# Designing a minibinder against a HEAT repeat protein

The target is a HEAT repeat domain-containing protein from Eggerthellaceae.

Target sequence: MEEITKSGVRALVEAGDERALLALFDEDPSRVRRYLTRLTRAADDACRARAVVCFRTLSRERSAHMPEFFLEIVRRSLWEMNEEGGNVAWSAPEVAGAVIAGSPVRYGGFFSYLFHAAVDEPSFQPSLLAAFELVSAADPSLTRPFEEQARALREAL

Starting binder: MSRKENTEKFEKEFKENVDPEEFETYEKFKDDEEFGKFKSLIAKAYFQTDDKRERRKLHKLFFFLLFLFQTGDSERYLKFFEKFAKKFLKRKKR

Predicted structure:
Amino acid sequence: MEEITKSGVRALVEAGDERALLALFDEDPSRVRRYLTRLTRAADDACRARAVVCFRTLSRERSAHMPEFFLEIVRRSLWEMNEEGGNVAWSAPEVAGAVIAGSPVRYGGFFSYLFHAAVDEPSFQPSLLAAFELVSAADPSLTRPFEEQARALREAL
Amino acid sequence: MSRKENTEKFEKEFKENVDPEEFETYEKFKDDEEFGKFKSLIAKAYFQTDDKRERRKLHKLFFFLLFLFQTGDSERYLKFFEKFAKKFLKRKKR
């Protein structure tokens, strides 16, 4: 059995090989989460977007079995938006949004916290809009209360 | 301004800016002793600063506090929360 590596996870993310990624996740969930998180901070926009989609897939496929694991991802993302070093975690809104969008019945109640954490911080606003689109696609009722604010934000960017 | 007065003023401003789901969570925990302690700390810090950016940060911390109490696993994050709030209080030398 091969050790799970950063380059191995990146290759699966870039290939869109969700089945293989889930197999690695089942072997070492924490390591796959850490390597995906690094990819959401990468300079390559396409790589970041694919890594975010991978968080949605993991949440959709595994949160029923591991609900606290994915809740902790949301909790950590929200904390990063409030911490002094939050500018480094520019994609934190998308990561939280992807987890919510993957399991909206389970985590949808946390979208309002995500929106409030990011809406007034310019460095998080593009990522918040991406998170908004992911969550809205999964369940429009979760984003409906914030639609006017999101529209105004899109126009200002 | 007294701790009670600060808390009441902060609560009024908070209630003007929340949605129904956030208000329901606040109502669930508003009388909790530990929640009240952290709420008072935030309110004191909020009214010791004139900086709008710092006030927005303290509002965000309050929403994070609600999230922590709603989800129940909070000890690590409450330590960071207290450190953040005390940083604002220290800027105003008594």

All structures and binding outcomes here are computed rather than measured, so experiments might disagree.

## Step 1

With Phe63→Asn, Phe67→Gln and Phe84→Leu, is the binder predicted to bind worse?

Result: Yes, far worse, and the model finds no reliable pose. In the starting binder's fourth helix, Phe67 packs against the target's Leu71, Val74, Arg75, Leu78, Phe110 and Tyr113, while Phe63 rests on target His116. Phe84, in the fifth helix, meets target Glu83 and Glu84. Polar glutamine probably suits Phe67's largely hydrophobic pocket poorly, though it is not tested alone.

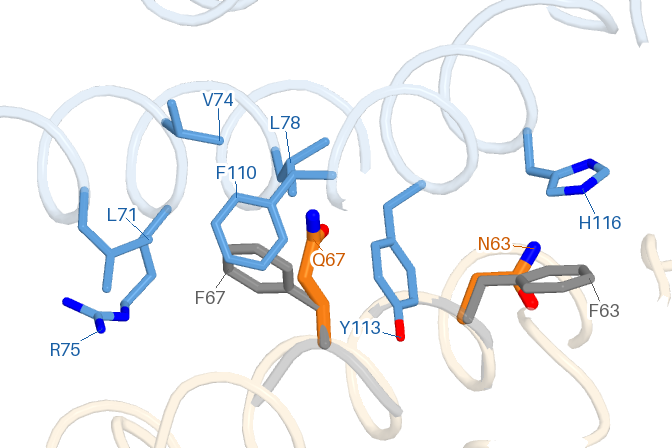
Phe67→Gln and Phe63→Asn, overlaid on the earlier pose near target Leu78, Phe110, Tyr113 and His116, with old side chains gray, new ones orange and target residues blue. Here and below, any dashes link polar atoms that lie close in one sampled model; a bond that most other predictions lack is treated as absent in the text.

## Step 2

In the model, does Gln70→Leu tighten or loosen the complex?

Result: It tightens the complex. Gln70, in the binder's fourth helix, packs on and hydrogen-bonds to target Tyr113. Leucine gives up the bond but touches both Tyr113 and Phe110, and covering that second ring plausibly explains the gain. This becomes the working design.

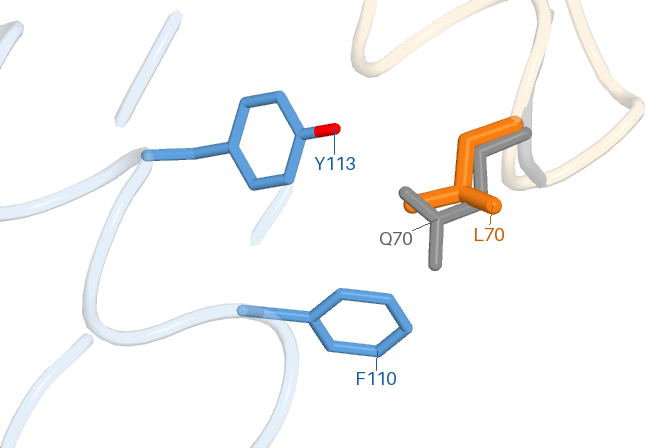
Gln70→Leu beside target Phe110 and Tyr113.

## Step 3

True or false: Glu22→Gln, Phe63→Arg and Leu70→Glu would cost the binder some predicted binding.

Result: False; binding is about the same. In the binder's second helix, Gln22 trades hydrogen bonds to target Ser112 and His116 for packing on Tyr113. Arg63 keeps contact with His116 but not Tyr113, and Glu70 hydrogen-bonds to Tyr113 but leaves Phe110. Binder Leu68 also gains contact with target Arg75, so gains and losses may cancel. The working design stays.

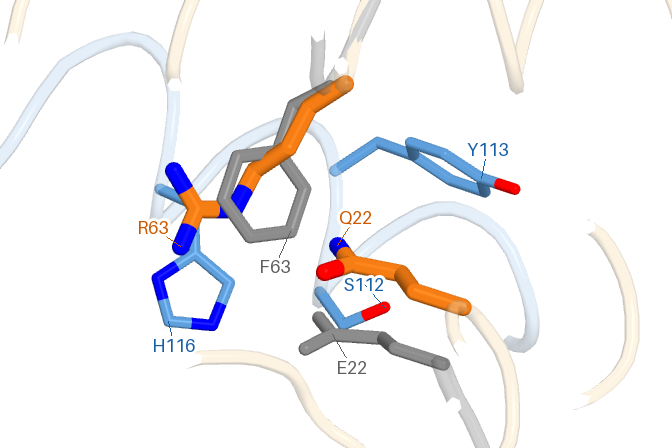
Glu22→Gln and Phe63→Arg near target Ser112, Tyr113 and His116.

## Step 4

Rate the predicted effect of Lys60→Trp, Phe63→Lys and Tyr77→Asp: helps, hurts or neutral?

Result: Hurts badly, leaving no dependable pose. Binder Lys60, in the fourth helix, hydrogen-bonds to the backbone of target Met81 and Ala117 and forms a salt bridge with Glu121; tryptophan lacks its charged tip. Binder Tyr77, in the fifth helix, hydrogen-bonds to target Glu72 and packs on Arg75 and Trp79, whereas aspartate could repel Glu72. The ring at binder position 63 goes too, so the blame cannot be divided.

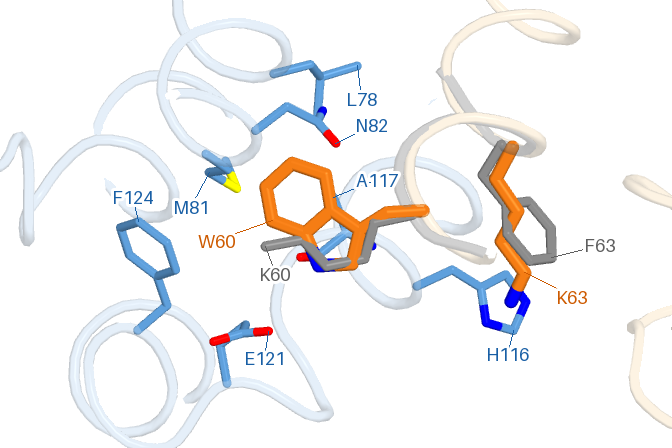
Lys60→Trp and Phe63→Lys, overlaid on the earlier pose near target Met81, His116, Ala117 and Glu121.

## Step 5

If Asn17→Leu, Leu70→His and Phe84→Leu went into the binder, would the modelled complex be more or less stable?

Result: More stable. His70 keeps the packing on target Phe110 and Tyr113 and adds a hydrogen bond to Tyr113, combining what leucine and glutamine each offer. That is a plausible source of the gain, but it is not isolated. Leu17, in the first helix, only grazes target His116, and Leu84 only grazes target Asn82. All three mutations enter the working design.

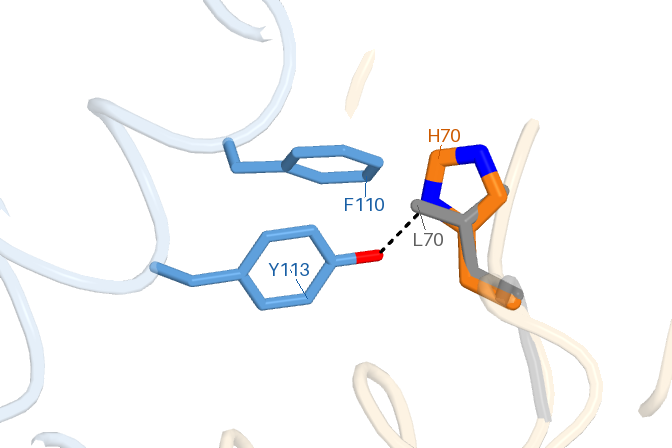
Leu70→His beside target Phe110 and Tyr113.

## Step 6

Is the variant with Lys57→Arg, Asp73→Glu and Phe88→Met expected to bind worse?

Result: Yes, worse. Binder Arg57, in the fourth helix, gains a salt bridge to target Glu84, while Met88, in the fifth, loses a faint contact with that residue. Loop position 73 has no steady contact before or after. These contacts do not explain the decline, and the mutations are dropped.

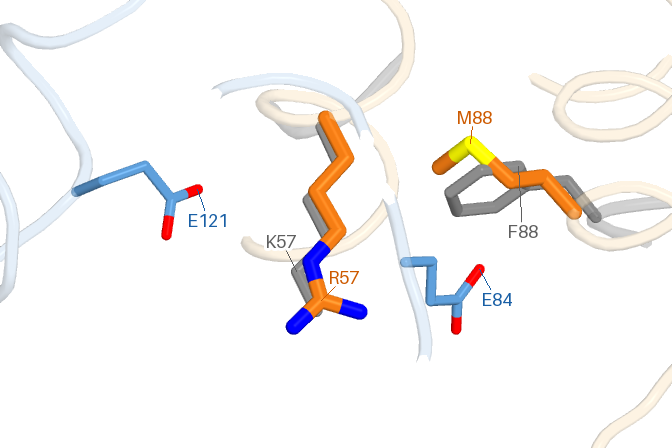
Lys57→Arg and Phe88→Met with target Glu84 and Glu121.

## Step 7

Do Lys60→Ala, Phe63→Val and Leu68→Arg tighten or loosen the modelled complex?

Result: They loosen it greatly, and no convincing pose remains. Alanine cannot reproduce Lys60's bonds to target Glu121 and the Met81 backbone, and valine offers target His116 less surface than phenylalanine does. Binder Leu68 packs on target Arg75, so arginine there would bring like charges together. Any of these could contribute.

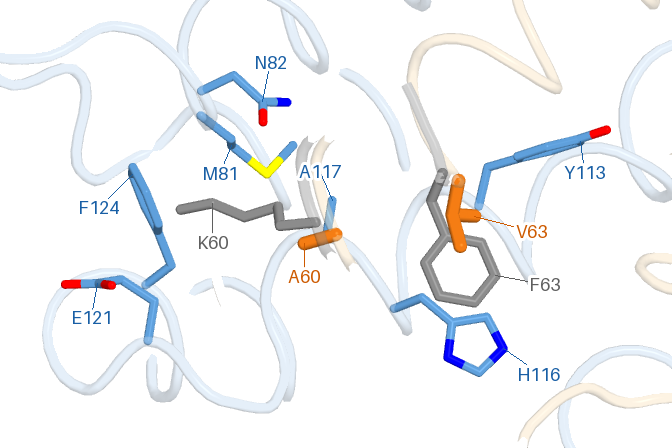
Lys60→Ala and Phe63→Val, overlaid on the earlier pose near target Met81, His116 and Glu121.

## Step 8

True or false: Asp19→Leu, Phe64→Leu and Phe67→Lys would reduce predicted binding.

Result: True; much is lost, and the binder cannot be placed with confidence. Its loop residue Asp19 only brushes target Pro145, but Phe64, in the fourth helix, packs on target Leu78 and Trp79. Shrinking that side chain while putting a positive charge into Phe67's hydrophobic pocket, beside target Arg75, probably undermines the center of the interface.

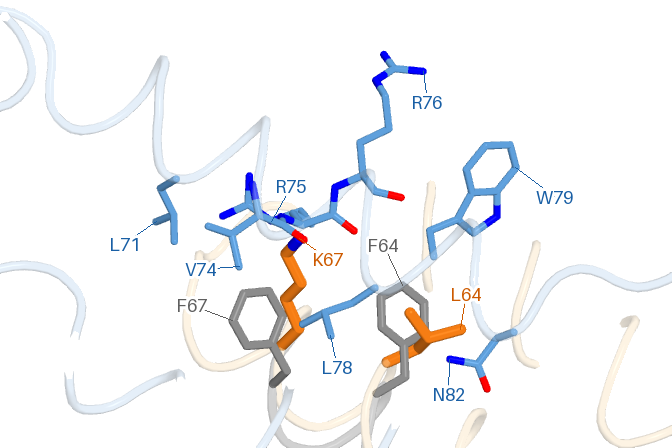
Phe67→Lys and Phe64→Leu, overlaid on the earlier pose near target Val74, Arg75, Leu78 and Trp79.

## Step 9

How does the model rate Glu21→Asn, Glu22→Ala and Phe81→Val: helps, hurts or neutral?

Result: Helps. In the binder's second helix, Glu21 has no steady contact, whereas Asn21 hydrogen-bonds to target Ser112 and the Gly109 backbone. Ala22 gives up glutamate's bonds to Ser112 and His116, but binder Asp19 takes them over and also packs on target Phe146. Position 81, in the fifth helix, stays clear of the target. Shorter side chains may let this polar edge fit better, though none can be credited alone. All three join the working design.

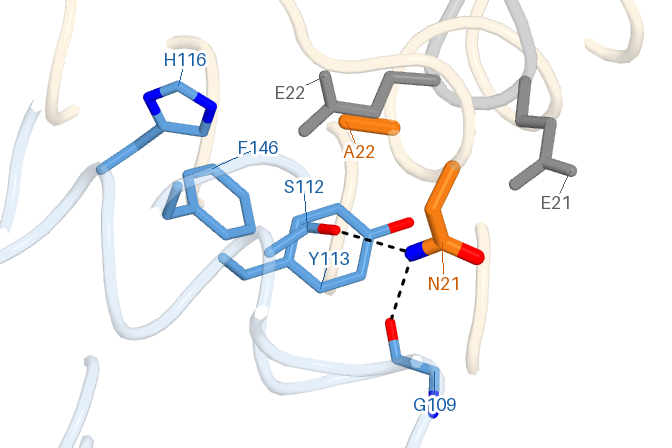
Glu22→Ala and Glu21→Asn near target Gly109, Ser112, His116 and Phe146.

## Step 10

With Phe80→Leu, would the predicted complex be more or less stable?

Result: About equally stable. Phe80, in the binder's fifth helix, packs on target Trp79, Asn82 and Glu83. Leucine keeps only Trp79, which binder Leu84 now touches too. Hydrophobic cover for the tryptophan seems to be enough. The working design keeps Phe80.

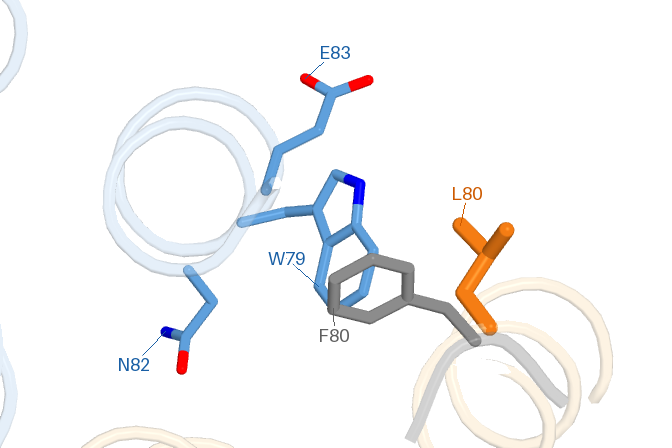
Phe80→Leu beside target Trp79, Asn82 and Glu83.

## Step 11

Will Val18→Phe, Asp73→Gly and Phe80→Leu make predicted binding worse?

Result: No, it is about equal. Binder Leu80 again holds on to target Trp79. In the binder's loops, Phe18 loses valine's faint contact with target His116 and Gly73 stays out of contact, so neither seems to matter much. Binder Asp19 loses its bond to target Ser112, while Leu68 gains contact with target Arg75. Nothing is carried forward.

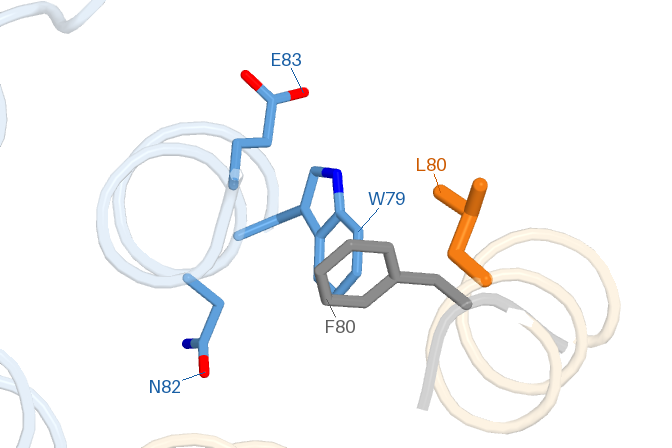
Phe80→Leu with target Trp79, Asn82 and Glu83.

## Step 12

Does Arg76→Lys tighten or loosen the computed complex?

Result: Neither; it is essentially unchanged. From the binder's fifth helix, both side chains form a salt bridge with target Glu72 and lie near the like charge of the target's own Arg76. Either positive residue appears to serve, and arginine stays.

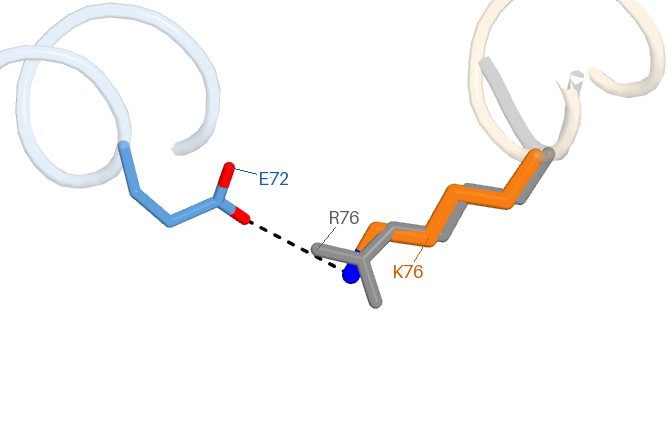
Arg76→Lys beside target Glu72.

## Step 13

True or false: Asp19→Ile, Arg53→Asn and Phe63→Arg would cost some binding in the model.

Result: True, binding weakens. Binder Ile19 packs on target Ser112 and His116 but cannot hydrogen-bond to them, and it leaves Phe146. Asn53, in the fourth helix, loses a faint contact with target Glu121. Arg63 still touches His116 and appears in the neutral step 3, so suspicion leans toward the loss of Asp19. The working design stands.

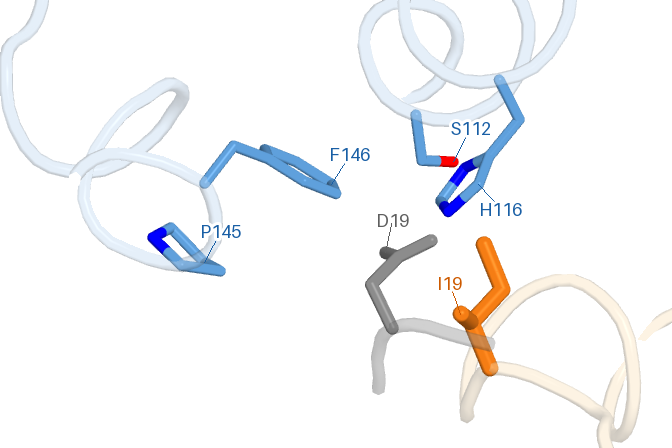
Asp19→Ile near target Ser112, His116 and Phe146.

## Step 14

Rate Phe63→Met, Tyr77→His and Phe80→His for predicted binding: helps, hurts or neutral?

Result: Hurts. Binder Met63 keeps contact with target His116. His77 retains the hydrogen bond to target Glu72 but loses Trp79, and His80 touches Trp79 alone. Smaller, more polar rings probably cover the tryptophan less well. Binder Leu66 and Phe67 also lose contact with target Tyr113 and Leu71, respectively. The mutations are set aside.

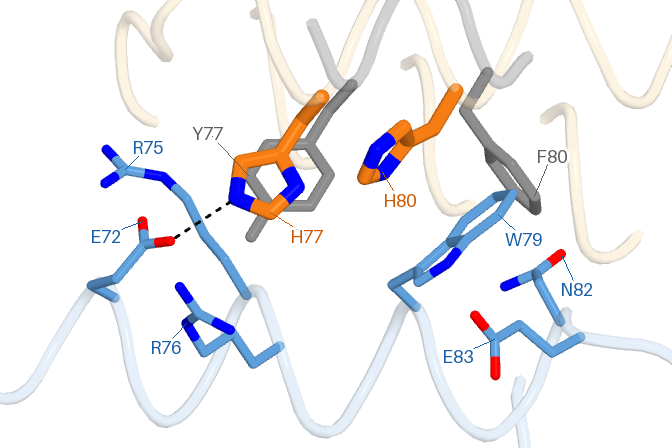
Tyr77→His and Phe80→His near target Glu72, Arg75 and Trp79.

## Step 15

If Phe63→Ala, Tyr77→Phe and Arg91→Ala went in, would the modelled complex be more or less stable?

Result: Far less stable, with no trustworthy pose. Ala63 removes the binder's ring from target His116, and Phe77 lacks the hydroxyl that bonds to target Glu72. Ala91, in the binder's last loop, cannot keep arginine's salt bridge to target Glu84. Losses at three separate sites may add up.

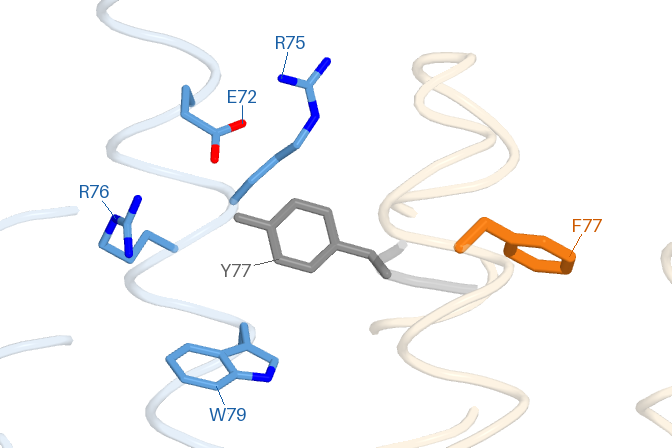
Tyr77→Phe, overlaid on the earlier pose near target Glu72, Arg75 and Trp79.

## Step 16

Is the variant with Leu17→Met, Leu66→Asp and Phe67→Tyr predicted to bind worse?

Result: Yes, far worse, although each new residue makes a hydrogen bond: binder Met17 through its backbone to target His116, Asp66 to Tyr113, and Tyr67 to the Leu71 backbone. Leu66, in the fourth helix, simply packs on Tyr113. Burying a charge and a hydroxyl in this hydrophobic region may cost more than the bonds repay. Binder Asp19 and Asn21 also lose their bonds to target His116 and Gly109. The working design is unchanged.

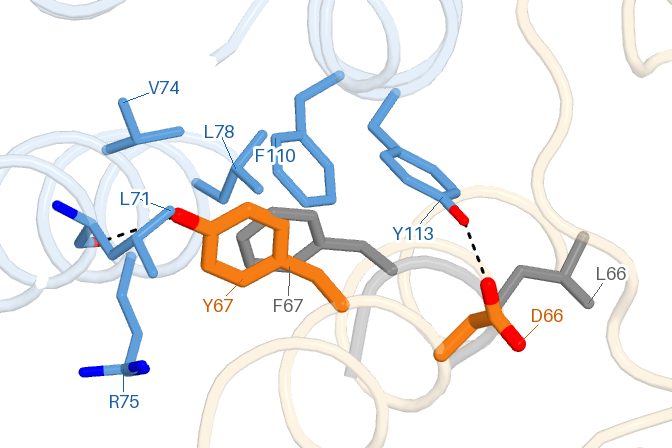
Phe67→Tyr and Leu66→Asp near target Leu71, Leu78, Phe110 and Tyr113.

## Step 17

In the model, do Phe63→Met, Asp73→Asn and Tyr77→Leu tighten or loosen the complex?

Result: They loosen it. Binder Met63 packs on target Tyr113 and His116, and Asn73 makes no steady contact. Leu77 keeps target Arg75 and Trp79 but loses the hydrogen bond to Glu72. Together with step 14, this suggests that tyrosine suits the site by both bonding and packing, though Met63 could contribute to both declines. These mutations are not kept.

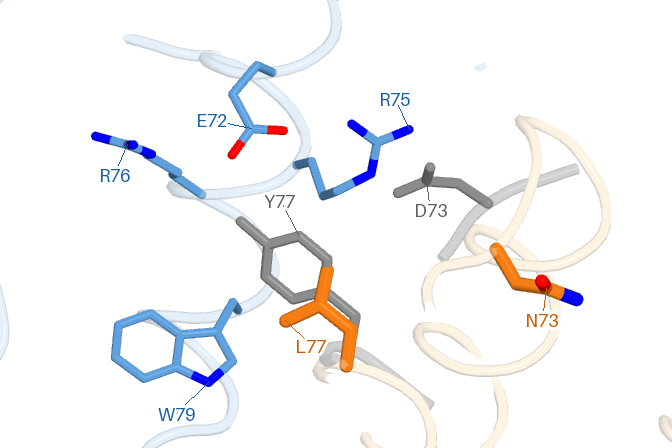
Tyr77→Leu and Asp73→Asn near target Glu72, Arg75 and Trp79.

## What the predictions favor

The best design comes from step 9 and carries Asn17→Leu, Glu21→Asn, Glu22→Ala, Gln70→His, Phe81→Val and Phe84→Leu. It is predicted to bind far better than the starting binder, with a confidently modelled interface.

Final binder: MSRKENTEKFEKEFKELVDPNAFETYEKFKDDEEFGKFKSLIAKAYFQTDDKRERRKLHKLFFFLLFLFHTGDSERYLKFVEKLAKKFLKRKKR

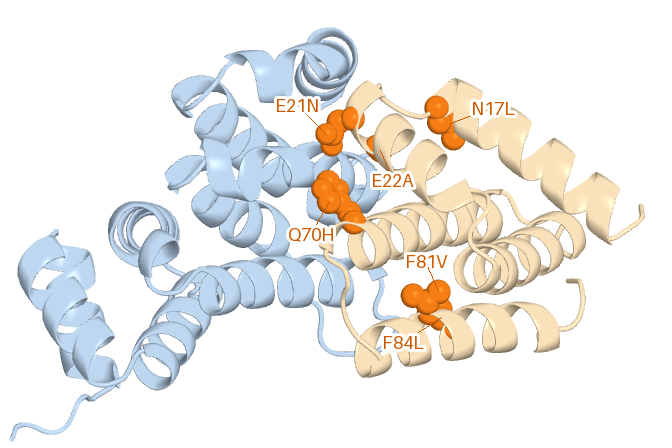
The whole final complex, with the target pale blue, the binder pale orange and side chains that differ from the start as orange spheres.

The predictions favor a hydrophobic center on the binder's fourth helix: Phe67 in the pocket around target Leu78 and Phe110, Phe64 against Trp79, and Leu66 against Tyr113. Position 70 does best with histidine, which covers target Phe110 and Tyr113 and bonds to the latter. Position 63 seems to need a large side chain against target His116, preferably phenylalanine.

Around this center, they favor binder Asp19 and Asn21 as short polar partners for target Gly109, Ser112 and His116, and Lys60 reaching the target's Met81 backbone. On the fifth helix, position 76 takes either arginine or lysine, Tyr77 links target Glu72 and Trp79, and position 80 accepts phenylalanine or leucine. Binder Lys57, Lys87 and Arg91 pair with target Glu84.

The changes to avoid are polar or charged replacements for Phe67, small residues at position 63, and the loss of Lys60 or Tyr77, although each is tested only alongside other mutations. A new hydrogen bond or salt bridge does not by itself ensure better predicted binding.